Designing a minibinder against a ketosteroid isomerase-like protein

The target is a ketosteroid isomerase-like protein from Actinomycetota.

Target sequence: MASMNDNIKTVEAIYDAFGRADVGFIVDQLTDDVDWSSVSELPIAPWHGARHGTAEVQTFFQQLAETITVTEFTPLSFASNDTDVMTIVRFSSTSIRTGKSGTMELHHWWRFRDGKVYHYRGTEDTALAAQLLTD

Starting binder sequence: QSSYPEDLEKLSFERLKNILKMSGLLPPELIDNASEEKLKELRKIYVAKVEDGVDQEETTKRYKEVLES

In silico complex, binder last:
Amino acid sequence: MASMNDNIKTVEAIYDAFGRADVGFIVDQLTDDVDWSSVSELPIAPWHGARHGTAEVQTFFQQLAETITVTEFTPLSFASNDTDVMTIVRFSSTSIRTGKSGTMELHHWWRFRDGKVYHYRGTEDTALAAQLLTD
Amino acid sequence: QSSYPEDLEKLSFERLKNILKMSGLLPPELIDNASEEKLKELRKIYVAKVEDGVDQEETTKRYKEVLES
Repeated sequence: MASMNDNIKTVEAIYDAFGRADVGFIVDQLTDDVDWSSVSELPIAPWHGARHGTAEVQTFFQQLAETITVTEFTPLSFASNDTDVMTIVRFSSTSIRTGKSGTMELHHWWRFRDGKVYHYRGTEDTALAAQLLTD
Repeated sequence: QSSYPEDLEKLSFERLKNILKMSGLLPPELIDNASEEKLKELRKIYVAKVEDGVDQEETTKRYKEVLES
């Protein structure tokens, strides 16, 4: 049985697991058929775009790790309703290829069904991402 | 415009460990505790995946064989 408090705690646990590179834990919180997207109109970064199911979500995390070093990941704000958790996260990274660094605020939308995430949308400053990833 | 280092055979062990842990397919503690000799073998497997297109299931099997040897 899940509540708004339980869903916020799940997102907090996902963020803690991200900080320790425990993607197995993160994937365990998702439905098998999760609809996961890091939103960008253009294919600016390898982690952008729609992914369906936990196997494809694993590639999101792997591609992120292959492209950037995360130097800060700080949840700033949480809001929720009965089924959703919305967050703002301060995110700093350095591009491995270019050496450029930047900081942005991420907006995450986590949607729950029976205590598991079935839908995730992340939006970010894609113009900054383009700047960091190109010479 | 590749996001990968130009020479993956020189990928640092710290970067390799993070990539492997972020795959979600391997126990993080086995990666963190892997010897330098195992890390060299894991790097070769990673390079084969990226450069030769070895699929993920076969790649994961090879990683586990090294970590459990």

Every structure and binding outcome here is a computational prediction, not a measurement.

The first mutant of the binder is Lys49Pro + Gln56Met. Lys49 forms a salt bridge with target Glu66, and Gln56 hydrogen bonds to target Gln62. The swaps leave the predicted hold on the target about as it was, so the starting design remains the baseline, the running best. Neither new residue keeps a steady contact, but binder Tyr46 gains a hydrogen bond to target Gln62 and binder Pro28 meets target Asp22, which may compensate.

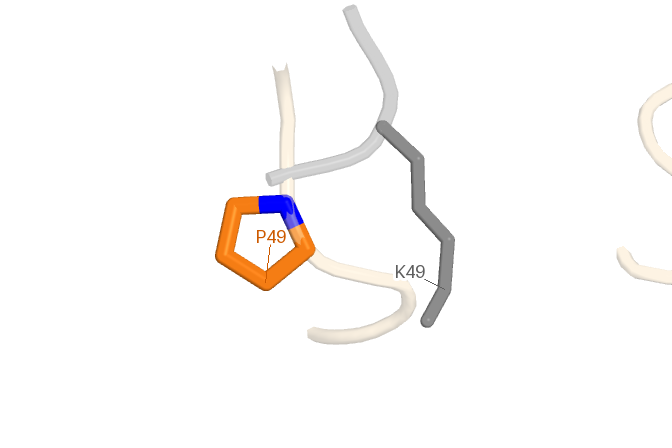
Lys49Pro, with no target residue near enough to draw; close-ups show old side chains in gray, new ones in orange and target residues in blue. Only one of the repeated predictions is pictured each time, with dashes for its possible hydrogen bonds; the discussion ignores those that don't recur across predictions.

Gln1Glu + Met22Val changes a free terminal residue and a first-helix methionine resting against target Phe18, Ala21, Val23, Phe61 and Ala65. The pair sharply reduces predicted affinity, and no reliable complex emerges. Short, branched valine probably cannot reach into that hydrophobic patch, though it is not tested alone.

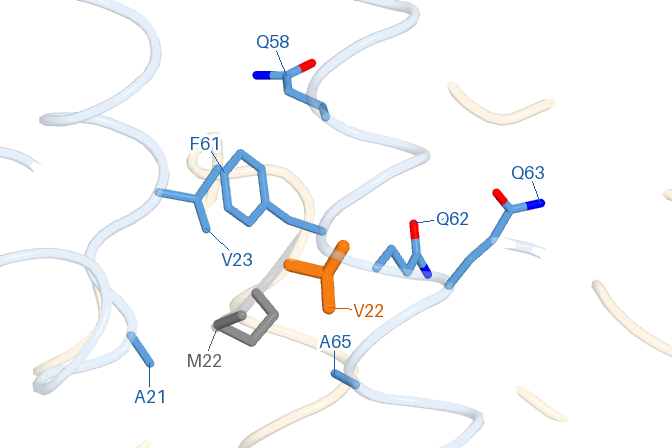
Met22Val beside target Ala21, Val23, Phe61 and Ala65.

In Ser3Phe + Tyr46Gln, the serine only grazes target Arg97, while the tyrosine packs against and hydrogen bonds to target Glu66. Binding is computed to be tighter, and this becomes the baseline. Phe3 lies against target Pro46, Thr67 and Leu133, and Gln46 against target Gln62. Binder Arg43 replaces Lys49 as the salt-bridge partner of target Glu66. Covering nonpolar surface with an aromatic ring is a plausible source of the gain.

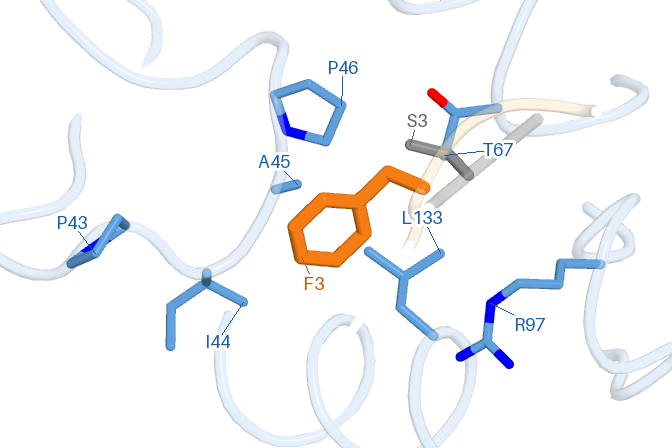
Ser3Phe among target Pro46, Thr67, Arg97 and Leu133.

Arg43Glu + Gln56Lys alters that new salt bridge and a glutamine now hydrogen bonded to target Gln58 and the backbone of target Ala55. The mutant is predicted to bind far worse and has no dependable pose. Glu43 would face the like charge of target Glu66, though the lysine may contribute too.

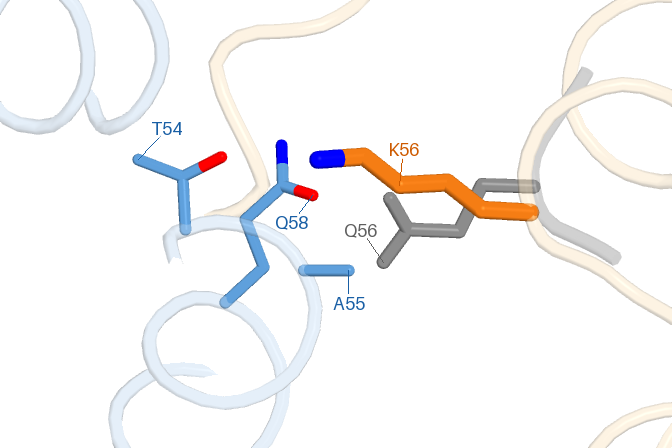
Gln56Lys near target Thr54, Ala55 and Gln58.

Gly24Asn + Leu25Ile changes the loop after the binder's first helix, where the glycine backbone hydrogen bonds to target Gln58 and the leucine brushes the same residue. The modelled hold is much looser, with no convincing placement. The loop may need glycine's backbone freedom, or may not accommodate isoleucine's branching.

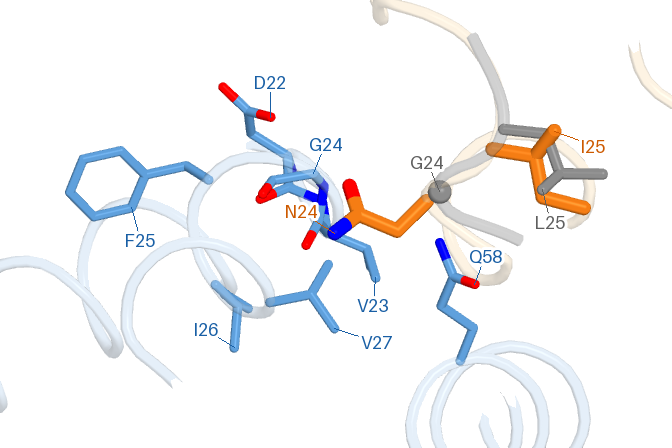
Gly24Asn + Leu25Ile near target Asp22, Val23 and Gln58.

Lys21Ile + Leu25Thr replaces the same leucine and a lysine lying against target Ala21. Expected affinity drops steeply, and the pose is uncertain. These light contacts do not explain so large a loss, but both new residues branch close to the backbone and could disturb the helix end and loop.

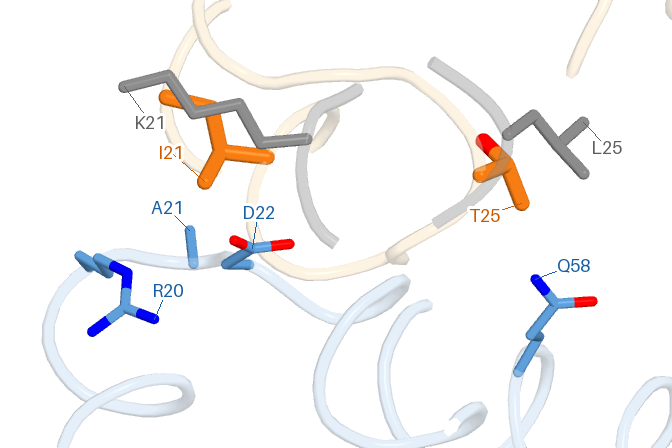
Lys21Ile + Leu25Thr near target Arg20, Ala21, Asp22 and Gln58.

In Ser23Arg + Gln56Met, the serine just reaches target Gln58 and Gln62, and the glutamine bonds to target Ala55 and Gln58. Computed binding is much weaker, without a settled pose. Since Met56 was tolerated in the starting design, crowding by Arg23 is the likelier cause, although the baseline has since changed.

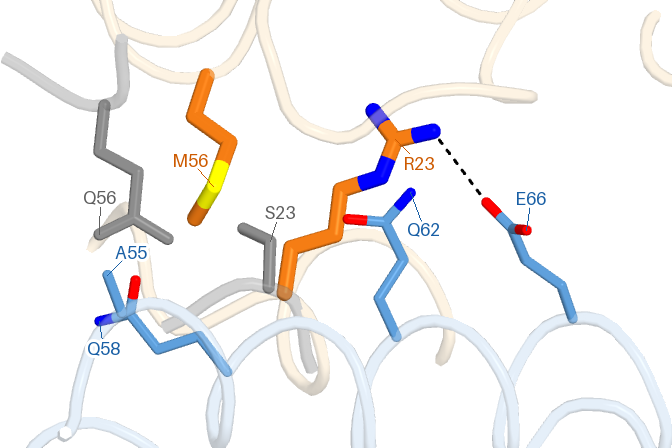
Ser23Arg + Gln56Met with target Ala55, Gln58, Gln62 and Glu66.

Gln46Tyr + Gln56Arg restores the original tyrosine in place of a glutamine touching target Gln62, and again changes the partner of target Ala55 and Gln58. This mutant is predicted to bind better and becomes the baseline. Tyr46 regains its packing and hydrogen bond with target Glu66, while binder Arg43 loses its salt bridge. Arg56 lies against target Ala55 and bonds to target Gln58, and binder Ser23 settles against target Gln62. Either swap could account for the gain.

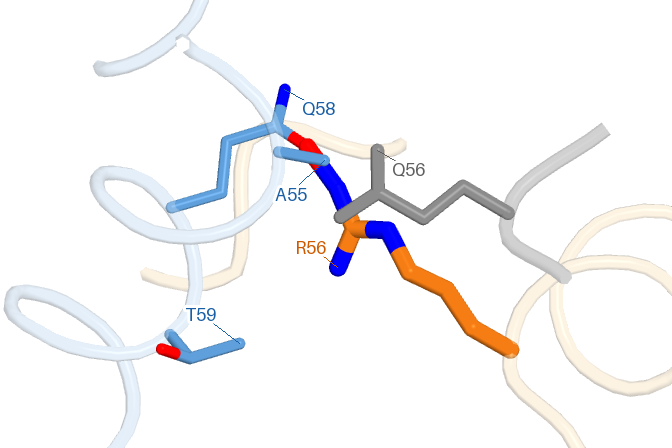
Gln56Arg with target Ala55, Gln58 and Thr59.

Pro5Asp + Gly24Phe changes a proline with no steady contact and the glycine bonded to target Gln58. The predicted grip is far looser, and no credible complex forms. A bulky ring probably does not fit where the binder backbone runs so close to the target.

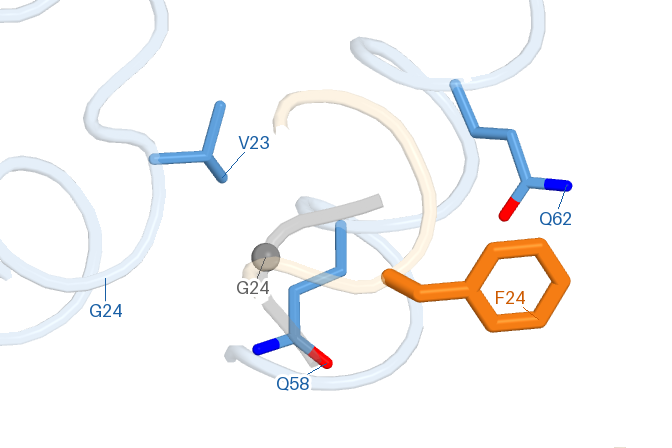
Gly24Phe near target Val23, Gly24, Gln58 and Gln62.

Gly24Phe + Leu25Val replaces both loop residues that meet target Gln58. It greatly lowers modelled affinity, again leaving the pose unresolved. Losing the binder's Gly24 is the common thread with the previous mutant, which strengthens the case against replacing it.

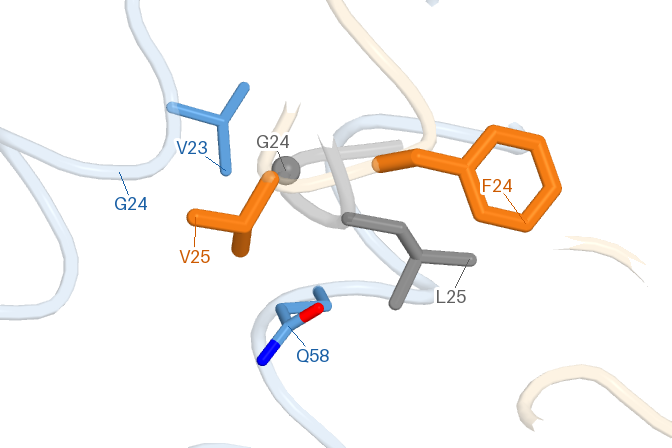
Gly24Phe + Leu25Val near target Val23, Gly24 and Gln58.

In Gln1Met + Val50Tyr, the glutamine now packs against and hydrogen bonds to target Arg97, while the valine has no steady partner. Computed binding is weaker. Met1 loses hold of target Arg97, and Tyr50 hydrogen bonds to target Glu66. The new bond apparently does not repay the lost contact or the cost of fitting a larger side chain.

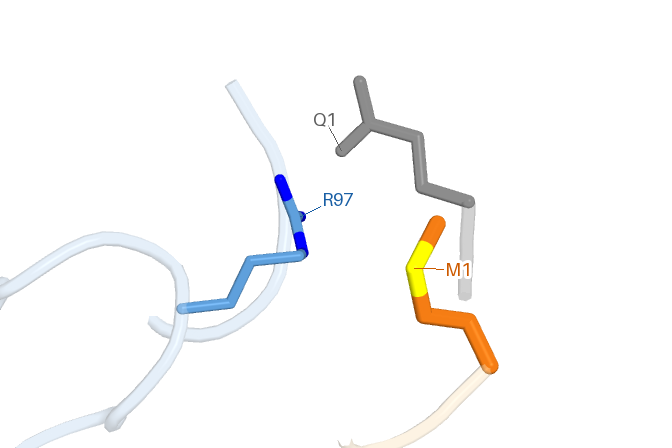
Gln1Met beside target Arg97.

Lys21Phe + Met22Arg changes the lysine against target Ala21 and the methionine in the hydrophobic patch, whose backbone also bonds to that of target Gln62. The mutant is expected to bind far worse and has no trustworthy pose. Burying a charge beside target Phe18 and Phe61 is probably costly, though Phe21 may add to the damage.

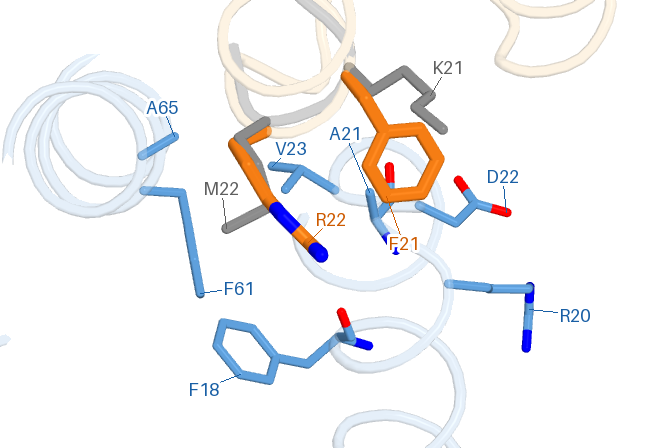
Lys21Phe + Met22Arg with target Phe18, Ala21, Phe61 and Ala65.

Gln1Ser + Phe3Tyr alters the partner of target Arg97 and the ring lying on target Pro46, Glu66 and Thr67. The predicted hold is about the same, and the baseline stays. Ser1 makes no steady contact, while Tyr3 packs against target Pro46, Thr67 and Leu133 and bonds to the backbone of target Ile44. Either the changes offset each other or neither matters much.

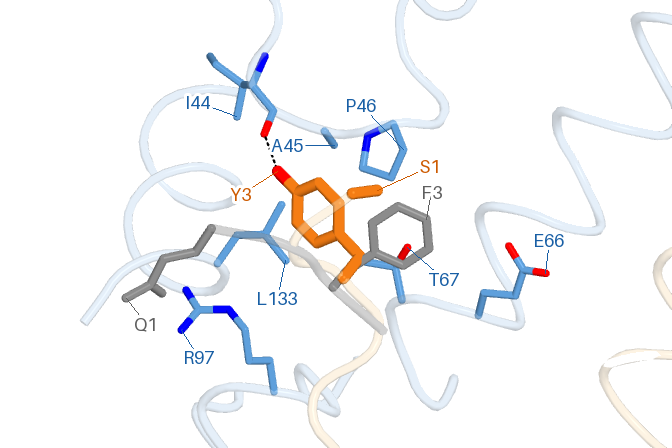
Gln1Ser + Phe3Tyr with target Ile44, Pro46, Thr67, Arg97 and Leu133.

In Phe13Ile + Lys49His, the phenylalanine has no steady target contact and the lysine only skims target Gln62. The pair enhances predicted affinity and becomes the baseline. His49 hydrogen bonds to target Gln62, as does binder Arg56, which shifts from target Ala55 to Thr59. These bonds plausibly explain the gain, though Ile13, still without a contact, could act through the binder's fold.

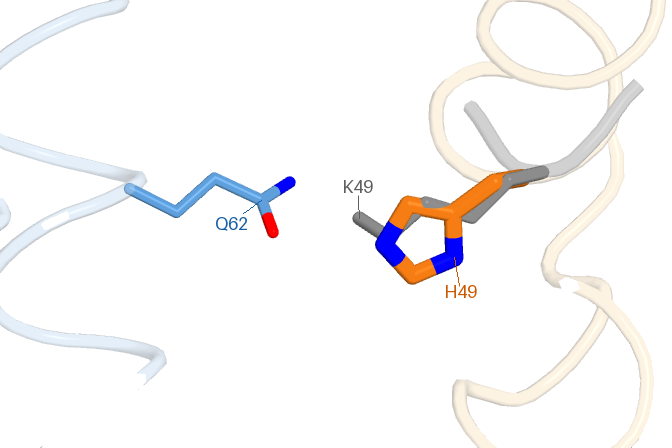
Lys49His beside target Gln62.

Gly24Phe + Val50Tyr changes the glycine bonded to target Gln58 and a valine at the fringe of target Glu66. Computed binding is far weaker. The binder adopts a different pose, with Phe24 against target Gly19 and Val70 through Phe73, and Tyr50 against target Leu76. The move suggests that the original arrangement has no room for the ring at position 24.

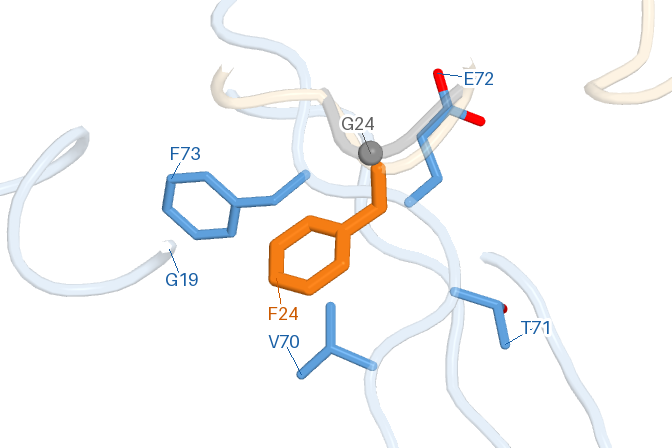
Gly24Phe with target Gly19, Val70, Thr71, Glu72 and Phe73.

Lys21Ala + Ser23Asp replaces residues resting on target Ala21 and Gln62, respectively. The mutant is predicted to bind much worse, with no clear placement. Alanine may give up useful packing, and aspartate, like arginine earlier, may be too large or too charged for position 23.

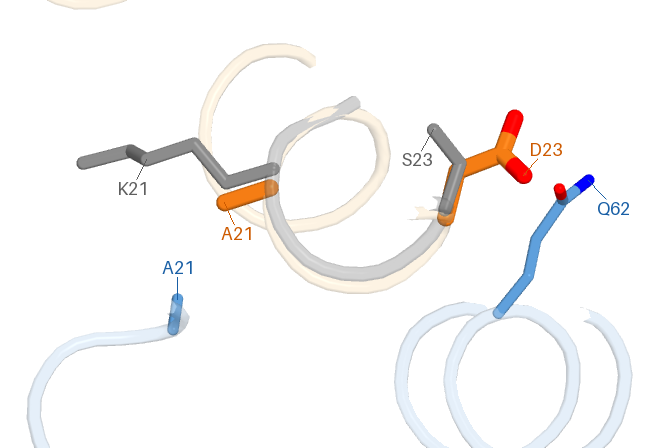
Lys21Ala + Ser23Asp with target Ala21 and Gln62.

Lys10Asn + Leu26Ile changes loop residues with no steady target contact. The modelled hold is essentially unchanged, so the baseline stays. Neither replacement engages the target, which probably explains the tolerance, and binder Arg56 loses its packing against target Gln58 at no evident cost.

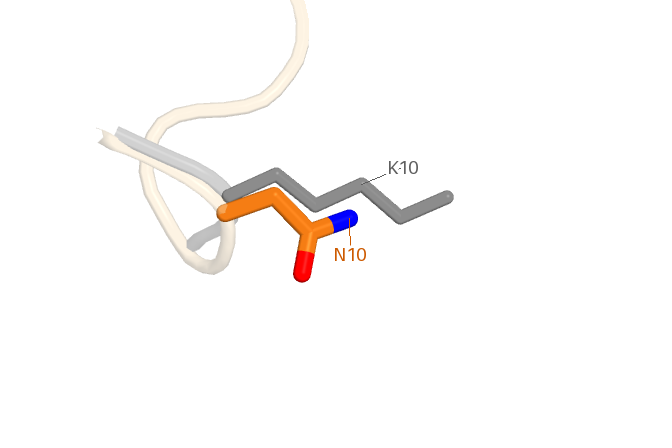
Lys10Asn, with no target residue near enough to draw.

The best design carries Ser3Phe + Phe13Ile + Lys49His + Gln56Arg. It is predicted to bind far better than the starting design, with a confidently modelled interface.

Final binder sequence: QSFYPEDLEKLSIERLKNILKMSGLLPPELIDNASEEKLKELRKIYVAHVEDGVDREETTKRYKEVLES

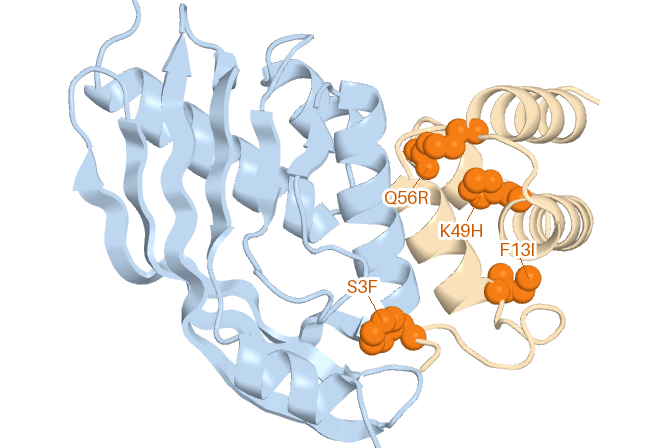
The final complex, with the target in pale blue, the binder in pale orange and side chains that differ from the start as orange spheres.

The predictions favor a binder with a long, flexible, nonpolar side chain at position 22, here methionine, filling the patch formed by target Phe18, Ala21, Phe61 and Ala65. They also favor an aromatic ring at position 3, phenylalanine or tyrosine, over target Pro46 and Leu133. Binder Ile19 and Arg15, never varied, add packing against target Ala65 and Ile96, respectively.

Around this packing, the favored contacts are hydrogen bonds: binder Tyr4 and Tyr46 to target Glu66, His49 to target Gln62, and Arg56 to target Gln58 and Gln62. Binder Gln1 is worth keeping near target Arg97 and Asp135, though it appears less essential.

The models argue against shortening or charging position 22, putting an acid at position 43 opposite target Glu66, or adding bulk at positions 23 and 24. Every mutant that alters the binder's stretch of Lys21, Met22, Ser23, Gly24 and Leu25 is predicted to bind far worse. Because the swaps come in pairs, the evidence is firmer for preserving that whole stretch than for any one residue in it.